Client: What chemical problem does this site on the Cardiobacterium hominis histidine kinase pose?

Consultant: It combines strand edges, whose backbones offer hydrogen bonds, with a greasy patch between strands and helices. A binder has to pair with the edges while fitting side chains against the patch. Every structure and binding change here is a computational prediction rather than an observation.

Client: Here is the target, possibly a single domain: MRENNQPITANAPSKPPLTLRADPFWLEQTLANLLENAIRAAPEGSTLTFTVAQTRSYTTLSLHNRTAAPIPDYALPRLFERYYTLNRKENSGLGLTLVAETMHRHSGSTTAENHADGLRITLRFPR

And the starting minibinder: MEPENAWTLRINVVVLDSDEPDDLDAYKPSASFGVLVSKDMDPGEIVRKVLDAFEKLDVKIESL

Structure prediction before any mutation:
């Protein structure tokens, strides 16, 4: 907790820049994995929607891509599971396991959901 | 003109005053930016475009 002994001025609350607290190198790797996964799945010509949202407690990064078919609900949490990384040695893609590990190191979280004829992956960073 | 082997990457910024929004899609973005990406771009190039968009949209990255 930060001590605040200074008088409070008459400044109205401002809308500060949206801030993301993350290691830049690991954020870049996380973004690369997330985007590669989305492009691999998305039909050509479709729109990938990247939403940066800030709430009082979190900054979120959400990436939505359309998919040819919905992902079964039971498979959504498995997208982050470790055994998916066994295919990285046979495949240049890193998969979503590294995304989840990076978010855990940042005290954040990841989720995946079917949304609007596609997949939405959300990363939550504490503010 | 409609380039084949390409996607539109739309980057939206939404600022909320609650921690549990019902549906982010129901909120109008405060800022939005579009980038064209193609199959020929490597992942690093696409990430650079995203980071450039963050800067234009006033999204700041603070190192831990």
């Amino acid at each position: 907790m930060r001590e605040n002994n200074q008088p409070i001025t008459a400044n109205a609350p401002s809308k500060p820049p949206l801030t993301l607290r993350a290691d830049p190198f690991w954020l870049e790797q996380t973004l690369a994995n997330l985007l590669e996964n989305a492009i691999r799945a998305a039909p050509e010509g479709s729109t990938l929607t990247f939403t940066v949202a800030q709430t009082r407690s979190y900054t979120t990064l959400s990436l939505h891509n359309r998919t040819a078919a919905p992902i079964p609900d039971y498979a959504l949490p498995r997208l982050f599971e470790r055994y998916y990384t066994l295919n990285r040695k046979e495949n240049s893609g890193l998969g979503l396991t590294l995304v989840a590990e990076t978010m855990h190191r940042h005290s954040g979280s990841t989720t995946a959901e079917n949304h609007a004829d596609g997949l939405r992956i959300t990363l939550r960073f504490p503010r | 003109m409609e380039p084949e082997n390409a996607w539109t990457l739309r980057i939206n910024v939404v600022v909320l005053d609650s921690d549990e929004p019902d549906d982010l899609d129901a909120y109008k973005p405060s800022a939005s930016f579009g980038v064209l990406v193609s199959k020929d771009m490597d992942p690093g190039e696409i990430v650079r475009k995203v980071l450039d968009a963050f800067e234009k949209l006033d999204v700041k990255i603070e190192s831990l």

How do they fit together?

Consultant: The binder's first strand pairs with the target strand from S46 to Q54, and its third strand pairs with target L18, L20 and A22. Its helix lies against target E28, L31, L35 and F50. This design is our initial incumbent, the best so far, on which candidates are built and against which they are judged.

Client: What does editing the binder with N12E+S18P+K60R do?

Consultant: Predicted binding is about the same. On the first strand, E12 keeps its backbone pairing and hydrogen-bonds to target T51, while R60 preserves the contacts of K60. Backbone bonds to target Q54 disappear, possibly offsetting any gain.

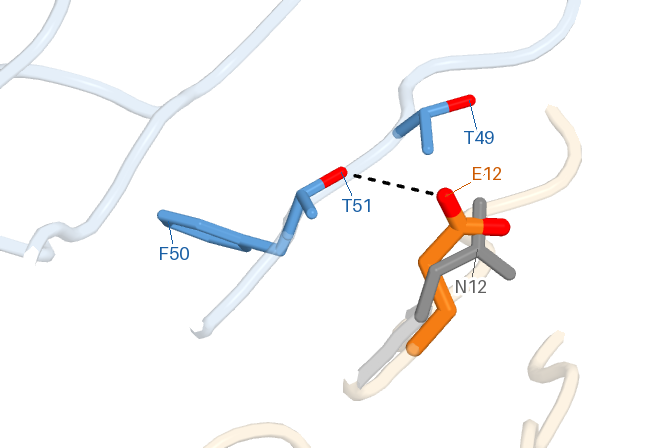
N12E beside target T49, F50 and T51, with the old side chain gray, the new one orange and target residues blue. Dashes in these pictures mark polar contacts in a single prediction; the text counts only contacts that most of the models share.

Client: And V15I+L24Q+K60E?

Consultant: Computed binding holds steady. Binder Q24 trades loop packing on target A53 for a hydrogen bond to target S62. Despite its reversed charge, E60 still pairs with target L18 and L20, suggesting that backbone matters more than charge there.

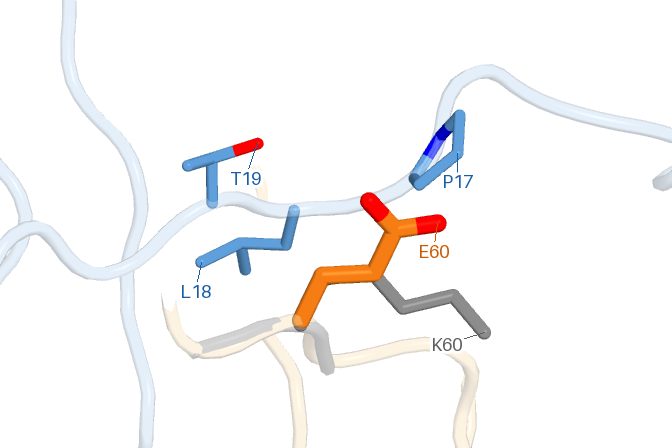
K60E near target P17, L18 and T19.

Client: How does N5R+T8D+R48N fare?

Consultant: It is expected to bind about as well. Binder D8 stops packing on target T47 but keeps its backbone bonds. The helix loses the salt bridge from R48 to target E28, which therefore looks dispensable.

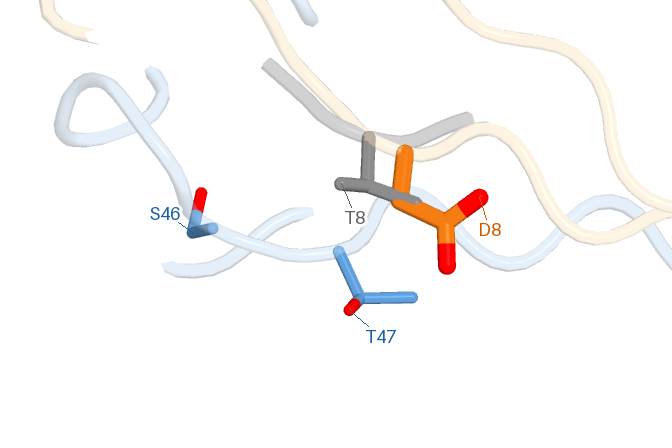
T8D alongside target S46 and T47.

Client: What about W7G+T8S+L64V?

Consultant: Predicted binding is essentially unchanged. Binder G7 gives up the tryptophan's packing on target I39, E44 and L48, and V64 loses target H106. However, the pose shifts and binder L9 reaches target I39, perhaps compensating.

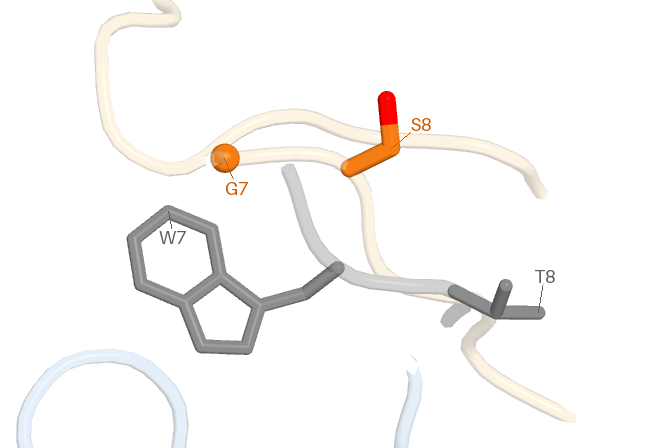
W7G and T8S, with the old binder laid onto the new pose.

Client: Suppose the candidate is N12M+D17Q+D58Y.

Consultant: Computed binding goes down. Binder M12 keeps its backbone bonds but leaves target T51, and F54 loses target F50, although Y58 adds loop packing on target P13. The lost packing may be responsible, but no edit is isolated.

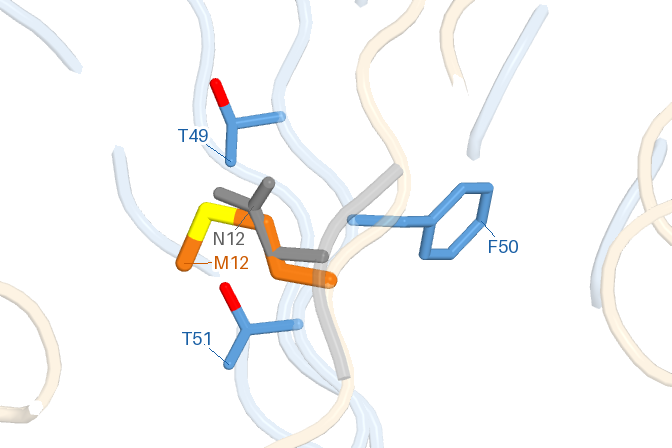
N12M with target T49, F50 and T51.

Client: And D23Y+F54H+K60R?

Consultant: Predicted binding is weaker, despite Y23 packing on target A53 and T55. The helix's F54 rests on target F50 and V52, whereas the more polar histidine finds no lasting contact. Since K60R is tolerated in an earlier candidate, losing the greasy ring is a likelier cause.

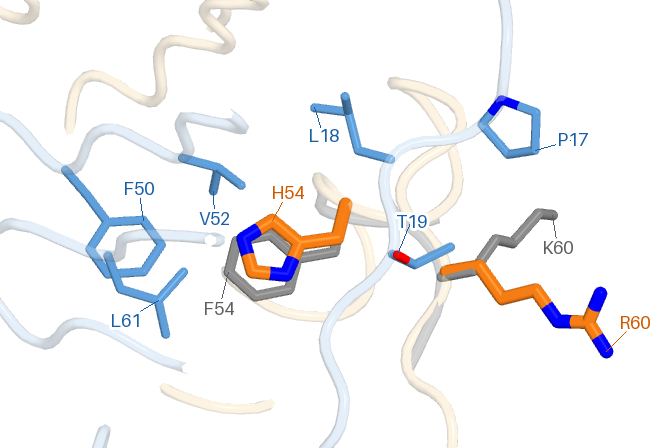
K60R and F54H among target P17, L18, F50 and V52.

Client: What happens with L9F+V59I+L64V?

Consultant: This is expected to be a stronger binder, and it becomes the incumbent. Binder L9 packs on target L35 and L48; the larger F9 spans target I39, A42, E44 and L48. The first strand slides by two residues, so binder R10 pairs with target S46 and L48 instead of L48 and F50. Meanwhile, I59 exchanges target L18 for L20, and V64 loses target H106. The ring plausibly anchors the new strand register, though the edits share the credit.

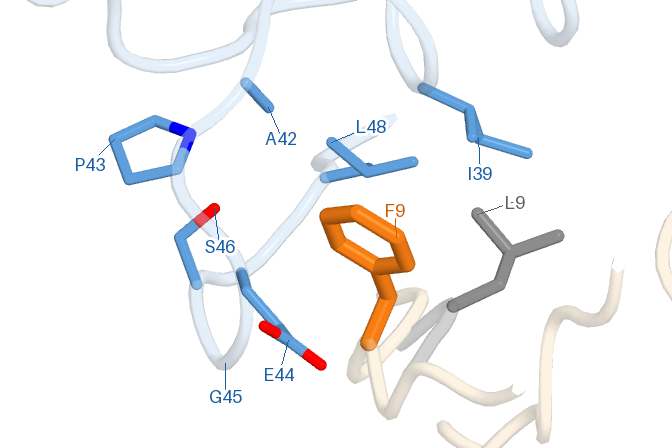
L9F near target I39, A42, E44 and L48, with the old binder laid onto the new pose.

Client: Building on that, what does M1L+P21A+G34T give?

Consultant: Computed binding stays level. Binder positions 1 and 21 make no lasting contact before or after, and T34 only grazes target N4 and Q6, so little changes at the interface.

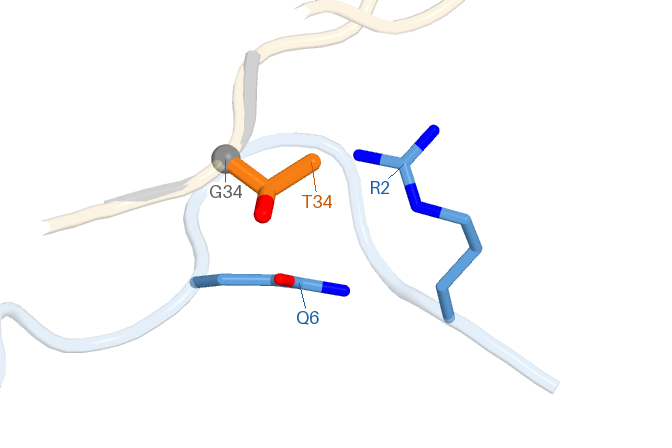
G34T near target R2 and Q6.

Client: How about N12D+I46R+D58G?

Consultant: Predicted binding is weaker. On the helix, R46 replaces greasy packing on target L35 with a salt bridge to target E36 and packing on I39. Binder G58 loses its backbone bond to target L18, and D12 pairs in the starting register. The new salt bridge apparently cannot cover those changes.

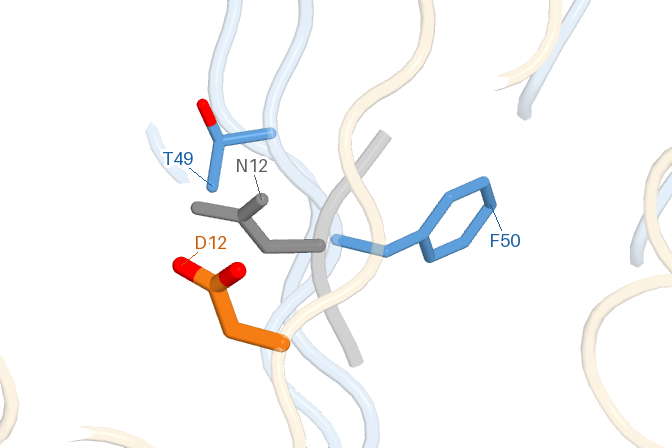
N12D beside target T49 and F50, with the old binder laid onto the new pose.

Client: What is the outcome of T8V+R10H+L51V?

Consultant: Computed binding goes down sharply. Binder V8 and H10 pair in the starting register, and F9 loses target A42. On the helix, the shorter V51 hardly reaches target E28 and L31, where leucine packs. Disturbing strand and helix together may explain the size of the drop.

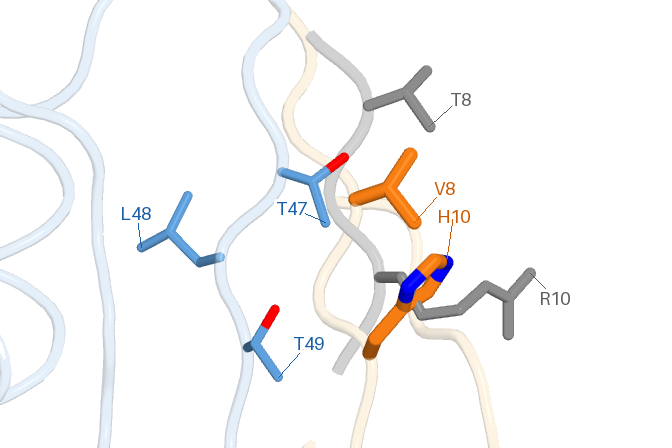
R10H and T8V along target T47, L48 and T49, with the old binder laid onto the new pose.

Client: And V14I+I46L+L51H?

Consultant: It is expected to be a weaker binder. I14 retains its pairing and adds packing on target T49, while L46 still meets target L35. But H51 loses target L31 and only brushes E28. With the valine result, this suggests that leucine's reach and greasy character suit position 51.

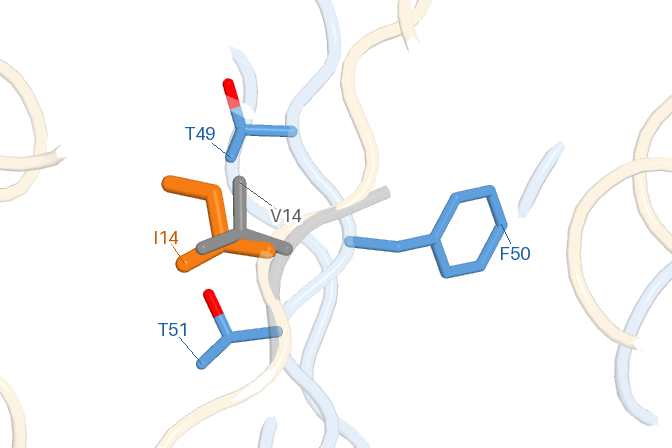
V14I against target T49, F50 and T51.

Client: Where does L16M+S30L+V64L land?

Consultant: Predicted binding is comparable, so the incumbent stays. Binder M16 keeps target T51 but loses A53, L30 gives up hydrogen bonds to target N11, and L64 swaps target A22 for H106. Either leucine or valine seems acceptable at the binder's end.

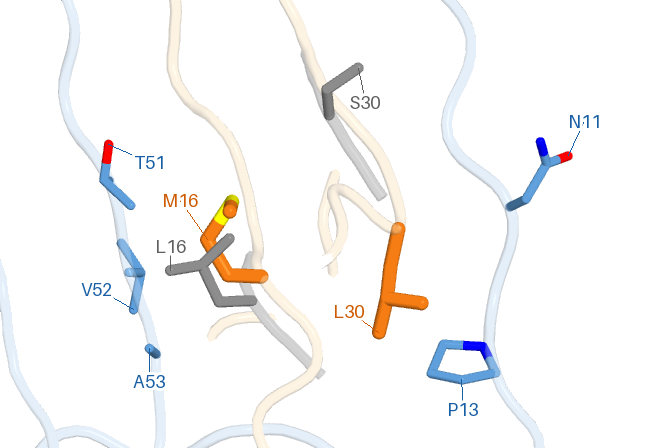
L16M and S30L with target N11, T51, V52 and A53.

Client: What about F33A+V50L+E62N?

Consultant: Computed binding goes down, and the pose shifts. Binder L50 adds target L31, but A33 loses the ring's packing on target I8. Neutral N62 keeps its backbone bonds while giving up target T19 and the salt bridge to R21. Either edit's losses could matter.

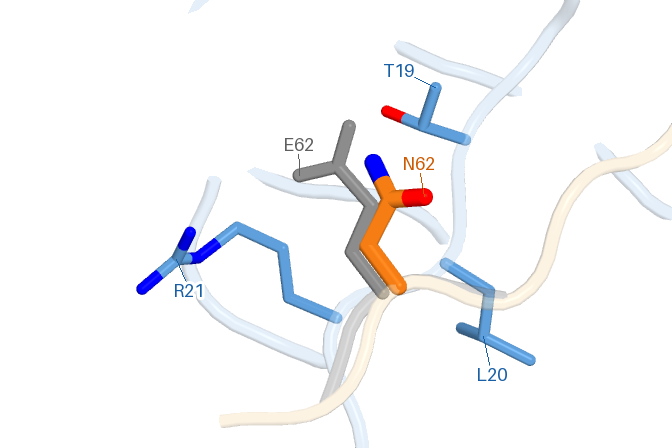
E62N next to target T19, L20 and R21.

Client: How does L16M+D17E+A31N compare?

Consultant: Predicted binding is stronger, making this the incumbent. Binder D17 only skims target S14, whereas the longer E17 forms a salt bridge with target K15. N31 loses the alanine's contact with target A10, while elsewhere binder Y27 gains target A53 and Q54. M16 behaves as in the previous L16M candidate, which shows no gain, so the salt bridge is a plausible but unproven explanation.

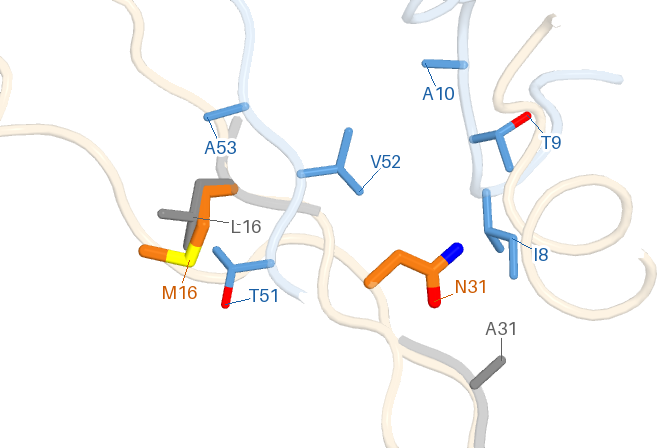
L16M and A31N near target A10, T51, V52 and A53.

Client: From there, what does M16Y+L24D+I61W do?

Consultant: It is expected to bind more weakly. Y16 keeps the methionine's contacts, and D24 sits clear of the target. Bulky W61 adds target L20 and P24 to L27, but binder F54 loses target L20 and V64 loses target A22. The tryptophan may be crowding its neighbours out.

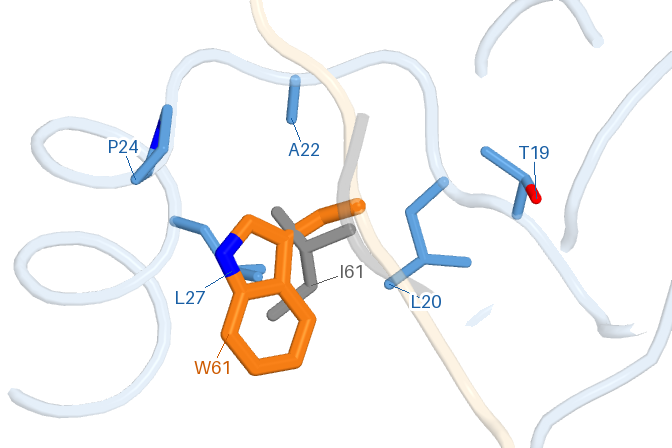
I61W among target L20, A22, P24 and L27.

Client: And F9I+N12T+S63N?

Consultant: Predicted binding is much weaker. Binder F9 covers target I39, A42, P43, E44 and L48, but I9 retains only L48. T12 hydrogen-bonds to target T51 with the strand back in its starting register, while N63 still meets target P24. This supports the ring as an anchor, without isolating it.

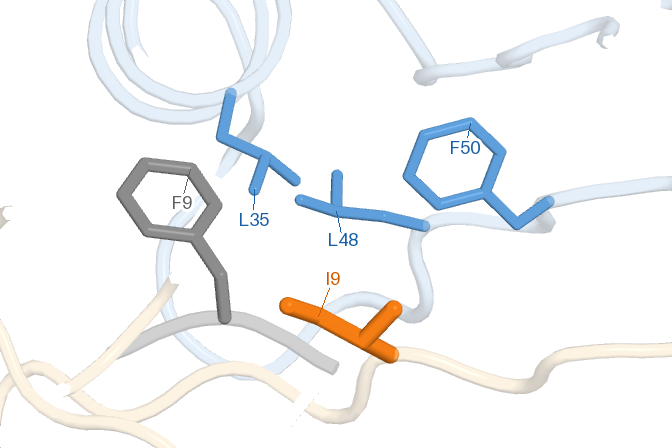
F9I near target L35, L48 and F50, with the old binder laid onto the new pose.

Client: What comes of V14Y+Y27H+E62Y?

Consultant: Computed binding goes down. Binder Y14 adds packing on target T49, but H27 loses the tyrosine's hold on target A53 and Q54. Y62 packs on target R21 yet cannot form a salt bridge. Both candidates lacking that bridge decline, hinting that the acid is useful.

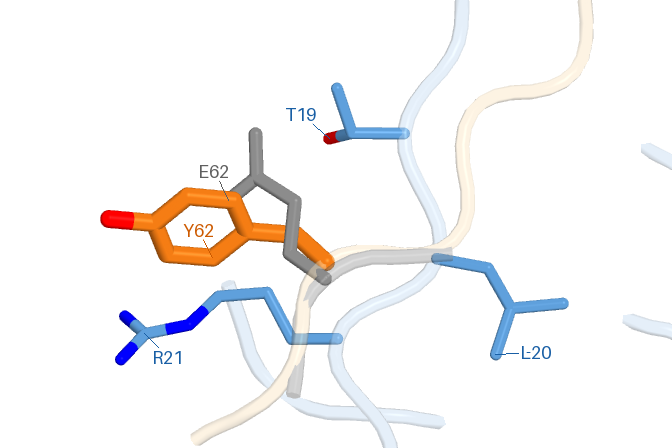
E62Y beside target T19, L20 and R21.

Client: What about V13T+F54W+K60H?

Consultant: This is expected to be a weaker binder. H60 keeps its contacts, while the more polar T13 moves from target F50 to L18. W54 reaches beyond target L20 to L31, F50, V52 and L61, but the pose shifts and binder F9 loses target A42, P43 and E44. The extra bulk may come at the anchor's expense.

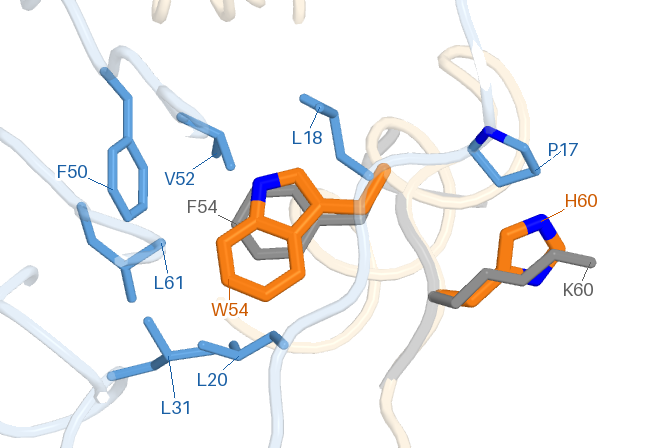
F54W and K60H with target P17, L20, L31, F50 and V52.

Client: Which design is best overall?

Consultant: The one carrying L9F+V59I+L64V and L16M+D17E+A31N. Its predicted binding is stronger than the start's, and its modelled interface is confident.

Its sequence is: MEPENAWTFRINVVVMESDEPDDLDAYKPSNSFGVLVSKDMDPGEIVRKVLDAFEKLDIKIESV

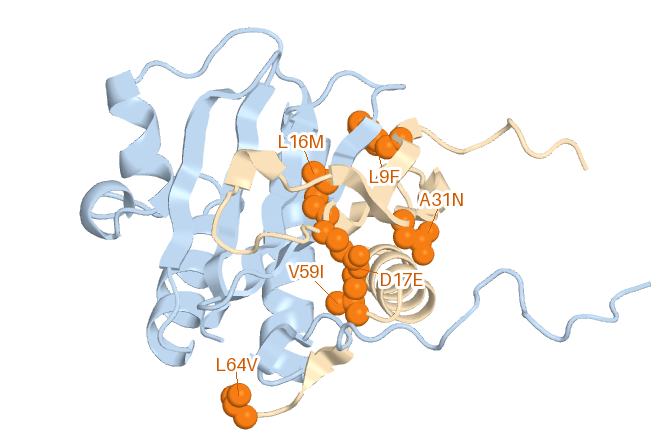
The final complex, with the target pale blue, the binder pale orange and side chains that differ from the start as orange spheres.

Client: So what does this target want from a binder?

Consultant: The predictions favor backbone pairing along both edges: binder residues 8 to 16 with target G45 to V52, and binder 60 and 62 with target L18 to A22. They favor an aromatic F9 against target I39, A42 and L48, apparently holding the shifted register.

Between the edges, they favor fitted hydrophobic side chains: binder V13 and V50 on target F50, L51 on target L31, F54 and I59 on target L20, and I61 on target L27. At the rim, binder E17 and E62 complement target K15 and R21, and Y27 rests on target A53 and Q54.

Charge at binder 60 seems flexible. Avoid shrinking F9 or L51, putting histidine at 51 or 54, putting tryptophan at 54 or 61, and removing the acid at 62. Because the edits come in groups, each of these preferences remains an inference.